Target, a DksA/TraR C4-type zinc finger protein from a Gammaproteobacteria bacterium: MEKLSNQQLAAIRKRLLQLEKNLSQQMEINRDAASIVALDQTSVGRVSRMGAIQQQSIALSTRRKTCLRLKRVQDALRALADNGYGFCEQCNELIAFERLLARPEANLCISCQNHADTKT

Starting binder, a nanobody (VHH): QVQLVESGGGLVQAGGSLRLSCAASRRTLNYYLVAWFRQAPGKEREFVAKINRAGSSPTYGDSVKGRFTISRDKGKNTVYLQMDSLKPEDTAVYYCAAIRGGRSLTSAEAYAYWGQGTQVTVSS

Backbone model:
């Protein structure tokens, strides 16, 4: 079974650290947008309020997705530190380097990920 | 390197139960596929059970299927072997083994890390 080189792991770690920083910043920005905002109901009232509720709903959904990705990034960084990174959680095969380069927080190989997605 | 420590072995009467634990010192076991093997006197090591990194999809040797349950608790960094309906032929030294990944994971030669073993003795 092939394993990731030290150079490959270093590149992935650098990407994971940058992702963690970026996602943390997105959580800050999204928190402000996801807050309930009282709107002035005396002008364009019902239409403006409906738009604000829709925007808040989108922001909350985006925040949940960002939070989940941040958790996976943090899990991947812990796995790197423990010399356990790069293996599929389901089938235990090494995840292809090209997949890890594109999505370094991935914890399933493409085959197992496709299987999990079809069961949603 | 990961170091494995088994516990929970002992003497039990036939029909009884024991739970073995496998923990890692110095490193988390959570990133490893874990298996249990056993070795009775004068016999080769026999595959007992394995569990993937996710803690799902357990596999059992034919002689223990339906009686033994492998599980993992990622929060406690521990893998368990629940042994029910024990028989005298289950008497052996039980070993925890680990590897990060690979094929043919019911063969002892596939595993890189081993514990010292814990004795299980089942009396008639």
């Amino acid at each position: 079974m092939e394993k990731l080189s030290n150079q490959q792991l270093a590149a992935i770690r650098k990407r994971l650290l940058q992702l963690e920083k970026n996602l943390s910043q997105q959580m800050e920005i999204n928190r402000d947008a996801a807050s309930i905002v009282a709107l002035d109901q005396t002008s364009v009232g019902r239409v403006s309020r409906m738009g604000a509720i829709q925007q808040q709903s989108i922001a909350l959904s985006t925040r949940r997705k960002t939070c989940l990705r941040l958790k996976r990034v943090q899990d991947a960084l812990r796995a790197l530190a423990d010399n356990g990174y790069g293996f599929c959680e389901q089938c235990n095969e090494l995840i292809a380097f090209e997949r890890l380069l594109a999505r370094p927080e991935a914890n399933l190989c493409i085959s197992c990920q496709n299987h999990a997605d079809t069961k949603t | 390197q990961v170091q494995l420590v088994e516990s929970g072995g002992g003497l039990v009467q036939a029909g009884g139960s024991l739970r073995l634990s496998c923990a890692a010192s110095r490193r988390t076991l959570n990133y490893y596929l874990v298996a249990w093997f056993r070795q009775a006197p004068g016999k080769e090591r026999e595959f007992v059970a394995k569990i993937n990194r996710a803690g799902s999809s357990p596999t059992y040797g034919d002689s223990v299927k339906g009686r033994f349950t492998i599980s993992r608790d990622k929060g406690k960094n521990t893998v368990y072997l629940q042994m029910d309906s024990l028989k005298p032929e289950d008497t052996a030294v039980y070993y925890c083994a680990a590897i990060r990944g690979g094929r043919s994971l019911t063969s002892a030669e596939a595993y890189a890390y081993w514990g010292q073993g814990t004795q299980v003795t089942v009396s008639s």

The site centred on the target's loop from Asn83 to Glu93, with the helical Arg78, Ala79, Asp82 and Cys112 and the N-terminal Met1 nearby. Numbering runs sequentially along each chain, rather than by an antibody scheme. All structures and binding outcomes here came from computation, and none was measured.

At the start, the nanobody's CDR1 rested on the helix and adjoining loop, with Tyr31 against the target's Arg78, Ala79, Asp82 and Gly84, and Leu33 against its Asn92. CDR2 hydrogen-bonded to the target's Gly84, Glu89 and Gln90, while framework Lys74 formed a salt bridge with Glu89. CDR3 reached the target's Asn83, Phe87 and Asn92.

## Design 1: Ser56→Thr and Arg103→Lys

With Ser56→Thr in CDR2 and Arg103→Lys in CDR3, the nanobody was more likely to bind, by the model. Ser56 had only grazed the target's Gln90, whereas Thr56 hydrogen-bonded to it. Threonine keeps the hydroxyl and adds a methyl group, which may have helped orient it. Lys103 settled against the target's Glu93, which arginine had hardly reached, bringing a positive side chain up to an acidic one. Either mutation could have supplied the gain, and both were carried into the current lead.

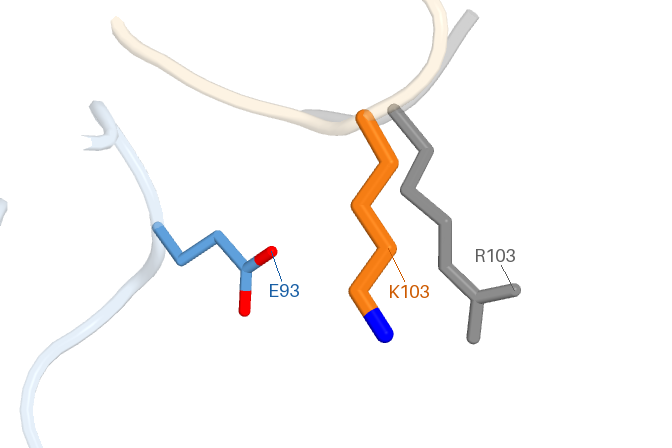
Arg103→Lys beside the target's Glu93, with the old side chain in gray, the new one in orange and target residues in blue. Each close-up shows one of several predicted models, with close polar atoms joined by dashes; the text goes by what most predictions agree on, which may be fewer bonds.

## Design 2: Tyr111→Phe

Tyr111→Phe in CDR3 raised predicted affinity. Neither ring made lasting contact with the target, so the contacts did not explain the gain. Removing the hydroxyl may have affected how CDR3 sat against the rest of the nanobody. Phe111 was kept.

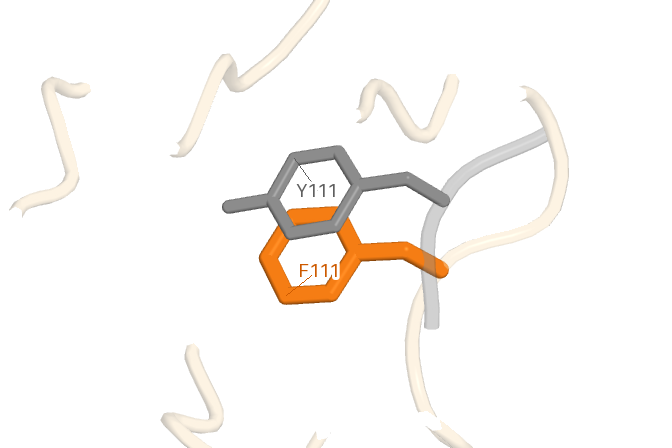
Tyr111→Phe, with no target residue near enough to be drawn.

## Design 3: Arg100→Leu

Predicted affinity was higher with Arg100→Leu, also in CDR3. Arginine had hydrogen-bonded to the backbone of the target's Asn83 and lain against both Asn83 and Phe87. Leucine retained only the Phe87 contact, and the binder's Arg53 no longer leaned on that ring. A compact hydrophobic side chain plausibly suited the aromatic surface better than a long, charged one, even at the price of a hydrogen bond. Leu100 joined the current lead.

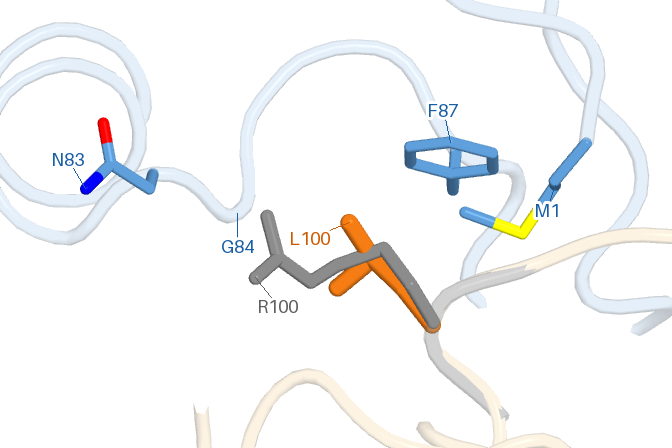
Arg100→Leu with the target's Met1, Asn83, Gly84 and Phe87.

## Design 4: Ala112→Asp

Ala112→Asp in CDR3 left predicted affinity about the same. Alanine had no persistent target contact, and aspartate merely brushed the target's Met1. Elsewhere, the binder's Arg27 gained a hydrogen bond to the backbone of the target's Asp82, with no evident benefit. The position seemed peripheral enough to tolerate a charge, and the current lead was unchanged.

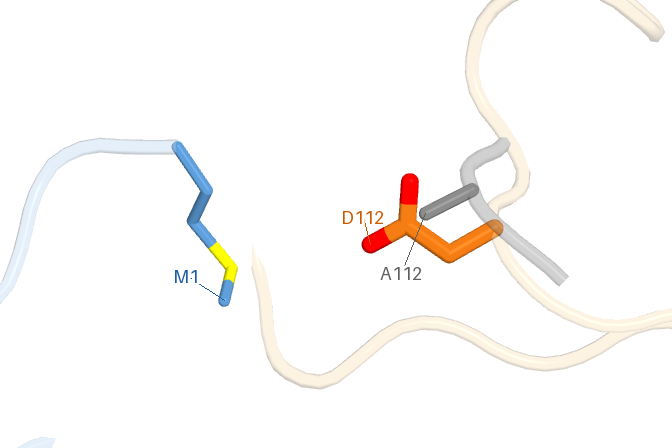
Ala112→Asp near the target's Met1.

## Design 5: Ser57→Arg and Thr106→Val

Combining Ser57→Arg in CDR2 with Thr106→Val in CDR3 made the nanobody about as likely to bind as the current lead, by the model. Arginine preserved serine's hydrogen bond to the target's Gln90 and also lay against that residue. Position 106 stayed clear of the target in both forms. The binder's Asn52 picked up a hydrogen bond to Gln90, and its Arg27 one to the target's Asp82 backbone. These extra contacts brought no net gain, and the pair was not adopted.

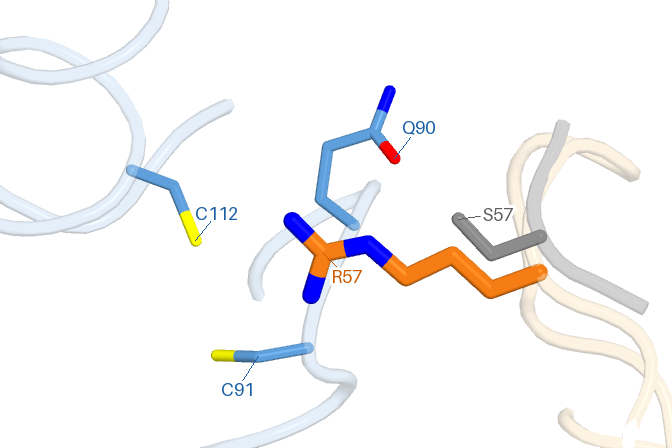
Ser57→Arg with the target's Gln90, Cys91 and Cys112.

## Design 6: Thr56→Ile

Thr56→Ile in CDR2 lowered predicted affinity. Isoleucine is branched like threonine but has no hydroxyl, and the hydrogen bond to the target's Gln90 dwindled to a faint touch. The binder's Arg53 also lost its backbone hydrogen bond with the target's Asn92, although it regained contact with Phe87. This suggested that the glutamine's amide was better served by a polar partner than by a hydrocarbon. Thr56 stayed.

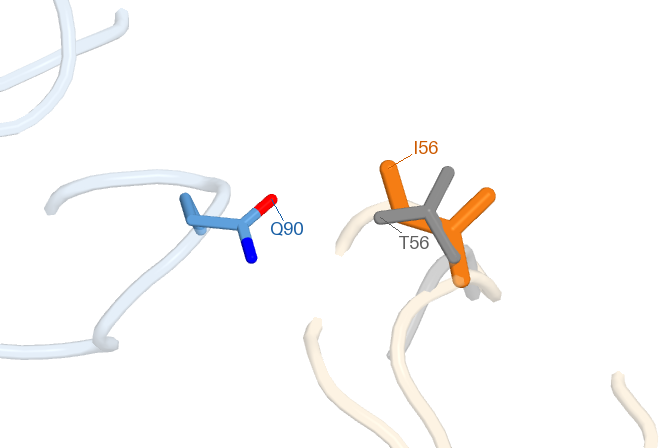
Thr56→Ile beside the target's Gln90.

## Design 7: Leu105→Ala and Ala112→Asp

Leu105→Ala together with Ala112→Asp produced no appreciable change in predicted affinity. Neither CDR3 position held a steady contact with the target, before or after. Since Asp112 alone had also been neutral, the bulk of Leu105 appeared dispensable. The current lead remained as it was.

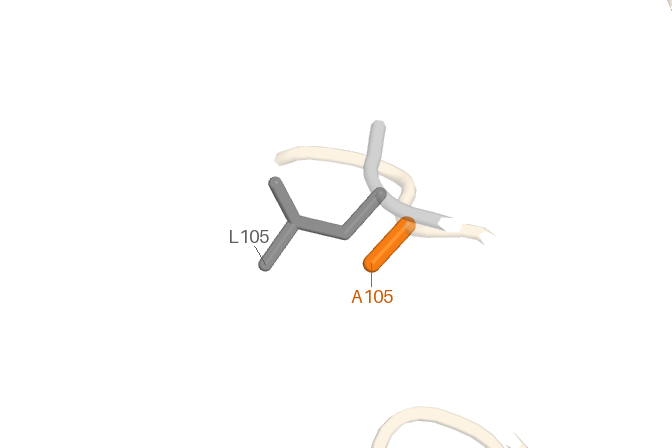
Leu105→Ala, with no target residue within drawing range.

## Design 8: Asn52→Leu

The CDR2 mutation Asn52→Leu made the nanobody less likely to bind, by the model. Asparagine had hydrogen-bonded to the backbone of the target's Gln90. Leucine, similar in size but nonpolar, rested against the target's Asn92 instead.

The losses spread along CDR2. Arg53 gave up its salt bridge with the target's Glu89 and its backbone hydrogen bond with Asn92, and Ala54 lost its backbone pairing with Glu89. A backbone hydrogen bond gained between the binder's Gly102 and Asn92 did not compensate. Asn52 probably held CDR2 in register with the target loop, and it was retained.

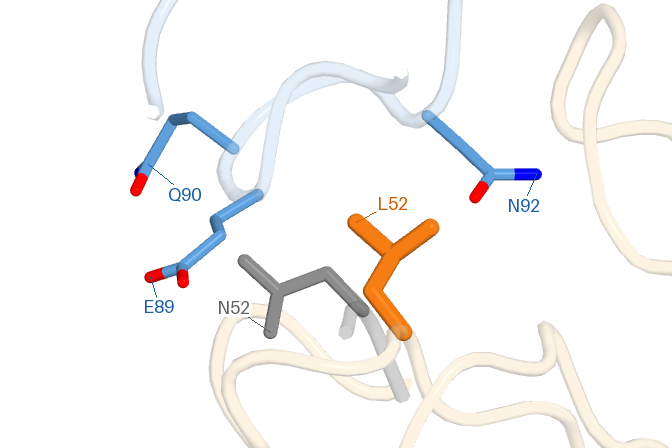
Asn52→Leu among the target's Glu89, Gln90 and Asn92.

## Design 9: Leu33→Thr and Asn52→His

With Leu33→Thr in CDR1 and Asn52→His in CDR2, predicted affinity was far lower. The model could not place the nanobody reliably, so there were no new contacts to interpret. Leu33 had lain against the target's Asn92, and Asn52 had bonded to its Gln90 backbone. A shorter side chain at the first position and a bulkier ring at the second could each have spoiled the fit, but their effects could not be separated. Both were discarded.

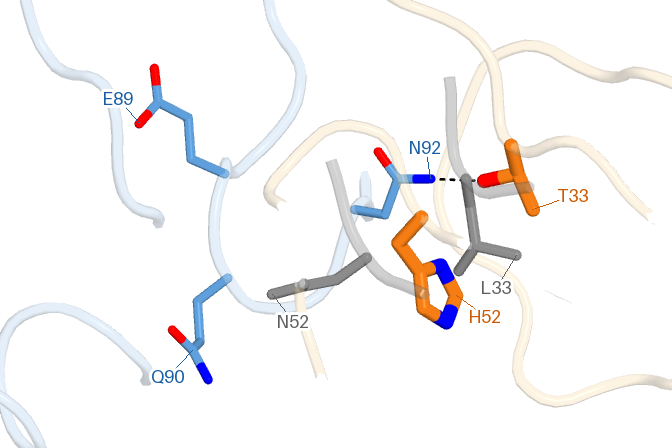
Asn52→His and Leu33→Thr with the target's Glu89, Gln90 and Asn92.

## Design 10: Ile99→Ala and Ala112→Asp

Pairing Ile99→Ala with Ala112→Asp in CDR3 gave lower predicted affinity. Isoleucine had nestled against the target's Met1, a hydrophobic contact that alanine did not maintain. Position 112 remained out of steady contact. Because Asp112 alone had made little difference, trimming Ile99 was the likelier cause. The current lead kept both original residues.

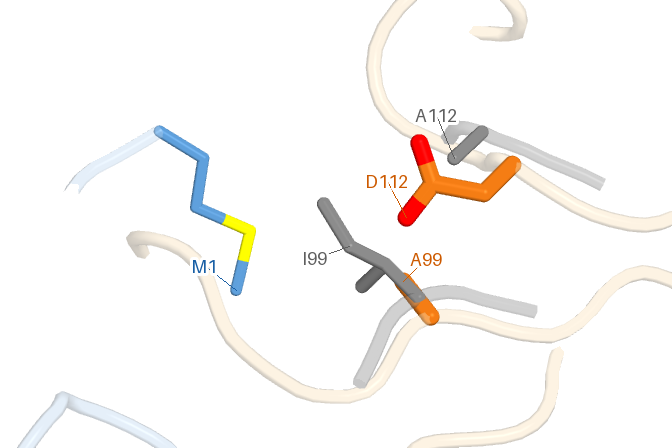
Ile99→Ala and Ala112→Asp with the target's Met1.

## Design 11: Leu33→Tyr

Leu33→Tyr in CDR1 left the nanobody far less likely to bind, by the model. Tyrosine still lay against the target's Asn92, as leucine had. However, the binder's Arg53 lost its backbone hydrogen bond with Asn92, and its Ser57 lost the hydrogen bond to the target's Gln90. The larger, rigid ring may have pushed the target loop out of alignment with CDR2. Leu33 was kept.

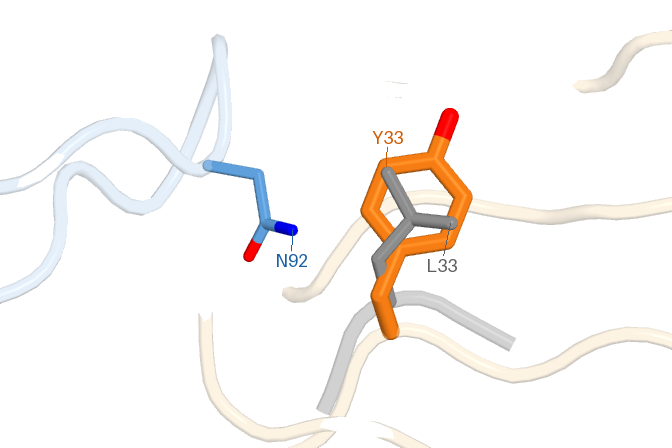
Leu33→Tyr against the target's Asn92.

## Design 12: Leu33→Ser and Arg53→Asn

Leu33→Ser in CDR1 plus Arg53→Asn in CDR2 sharply reduced predicted affinity, and no dependable binding arrangement emerged. Arg53 had hydrogen-bonded to the target's Gly84 backbone, lain against Glu89 in a salt bridge, and made a backbone hydrogen bond with Asn92. Asparagine has neither its reach nor its charge, while serine offers little of leucine's surface for contact with Asn92. Either loss could have been responsible, and neither mutation went forward.

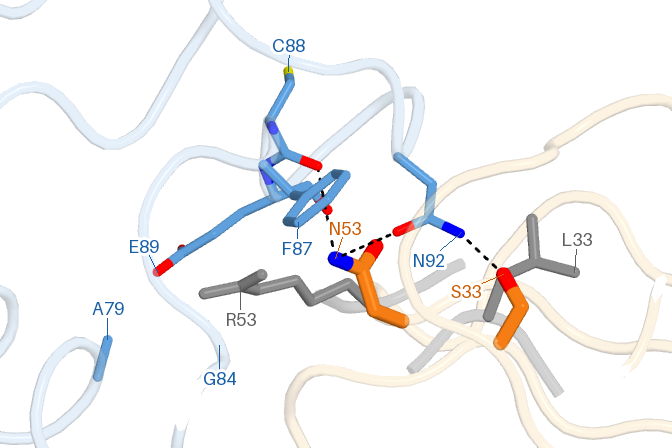
Arg53→Asn and Leu33→Ser with target residues including Gly84, Phe87, Glu89 and Asn92.

## Design 13: Leu100→Ile

Predicted affinity was essentially level after Leu100→Ile in CDR3. Isoleucine preserved the contact with the target's Phe87 and also reached its Met1. The patch seemed to accept either aliphatic shape, consistent with hydrophobic character mattering more than branching. Leucine remained in the current lead.

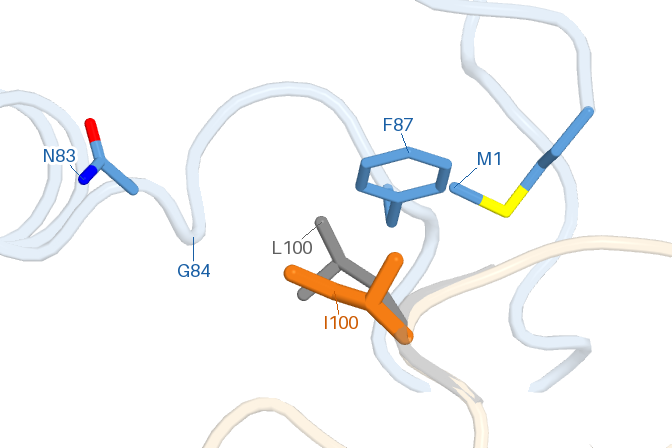
Leu100→Ile with the target's Met1, Asn83, Gly84 and Phe87.

## Design 14: Arg27→Asn, Leu29→Ile, Ser57→Arg and Leu105→Ala

Arg27→Asn and Leu29→Ile in CDR1, Ser57→Arg in CDR2 and Leu105→Ala in CDR3 together made the nanobody more likely to bind, by the model. Asn27 dropped arginine's glancing contact with the target's Asp82 and Asn83, while positions 29 and 105 remained away from the target. Arg57 lay against the target's Gln90 in place of serine's hydrogen bond. Meanwhile, the binder's Asn52 gained a hydrogen bond to Gln90, and its Lys103 formed a salt bridge with the target's Glu93.

Those polar contacts may have contributed, but no single mutation could be credited. Arg57 and Ala105 had each appeared earlier in neutral pairs, and the CDR1 mutations were never tried separately. The whole set became the current lead.

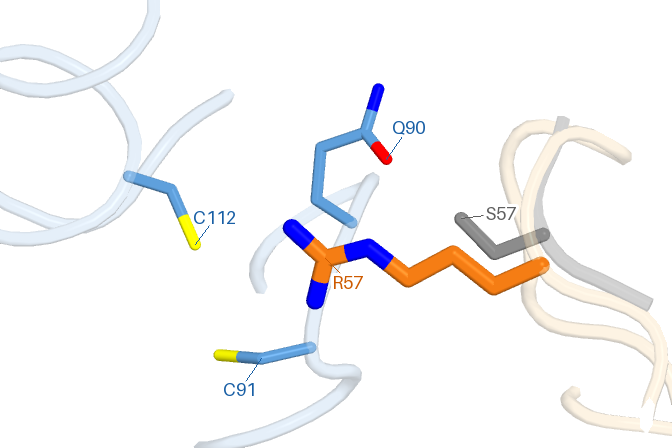
Ser57→Arg with the target's Gln90, Cys91 and Cys112.

## Design 15: Tyr32→Ile

After Tyr32→Ile in CDR1, predicted affinity was much lower, and the model found no convincing placement. Tyrosine had scarcely touched the target's Asn92, so direct contact hardly accounted for the drop. Its ring may have supported the loop between the binder's Tyr31 and Leu33. Tyr32 was retained.

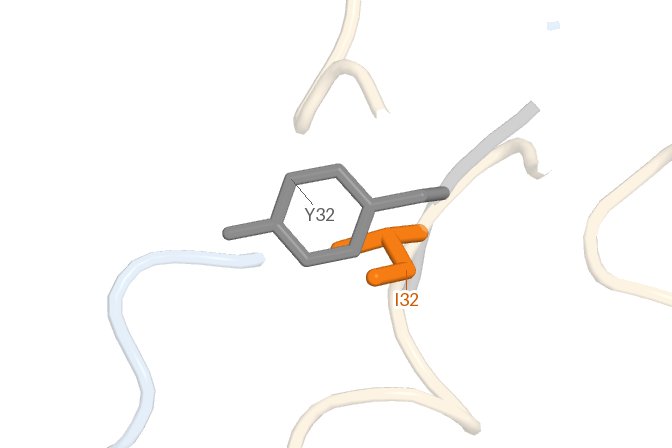
Tyr32→Ile, with no target residue close enough to appear.

## The final design and the target's preferences

Design 14 was the best overall, with a confidently modelled interface and far higher predicted affinity than the start. It carried Arg27→Asn, Leu29→Ile, Ser56→Thr, Ser57→Arg, Arg100→Leu, Arg103→Lys, Leu105→Ala and Tyr111→Phe.

Final sequence: QVQLVESGGGLVQAGGSLRLSCAASRNTINYYLVAWFRQAPGKEREFVAKINRAGTRPTYGDSVKGRFTISRDKGKNTVYLQMDSLKPEDTAVYYCAAILGGKSATSAEAFAYWGQGTQVTVSS

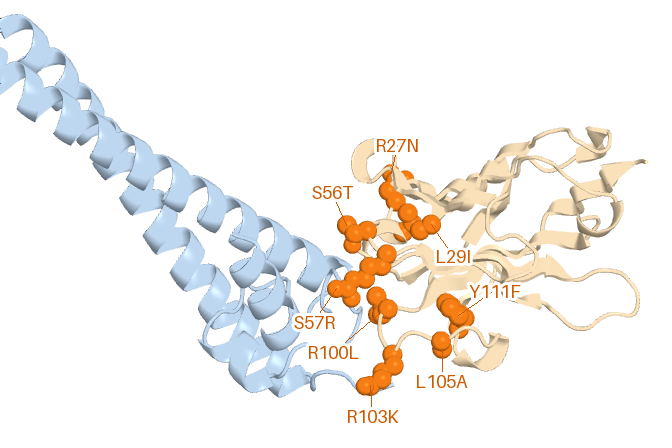
The whole final complex, with the target in pale blue, the binder in pale orange and side chains that differ from the start as orange spheres.

The predictions favored a polar CDR2 matched to the target's Glu89 and Gln90: an amide at binder position 52, a small hydroxyl side chain at 56, and the long, positive Arg53, with Ala54 pairing backbone to backbone. Position 57 accepted serine or arginine. Framework Lys74 also met Glu89, and Lys103 met the target's Glu93, although neither lysine was tested in isolation.

Around that polar centre, the model preferred aliphatic side chains: Leu33 against the target's Asn92, Ile99 against Met1, and leucine or isoleucine at 100 against Phe87. The binder's Tyr31 and Gly102, never varied, contacted the target's helix and Asn92 backbone respectively. Away from direct contact, the predictions favored keeping Tyr32 and using phenylalanine at 111, while positions 105, 106 and 112 appeared tolerant.

The changes to avoid, by the model, were hydrophobic replacements at 52 or 56, isoleucine at 32, tyrosine at 33 and probably alanine at 99. Smaller residues at 33, histidine at 52 and asparagine at 53 were also suspect, though they were tried only in pairs.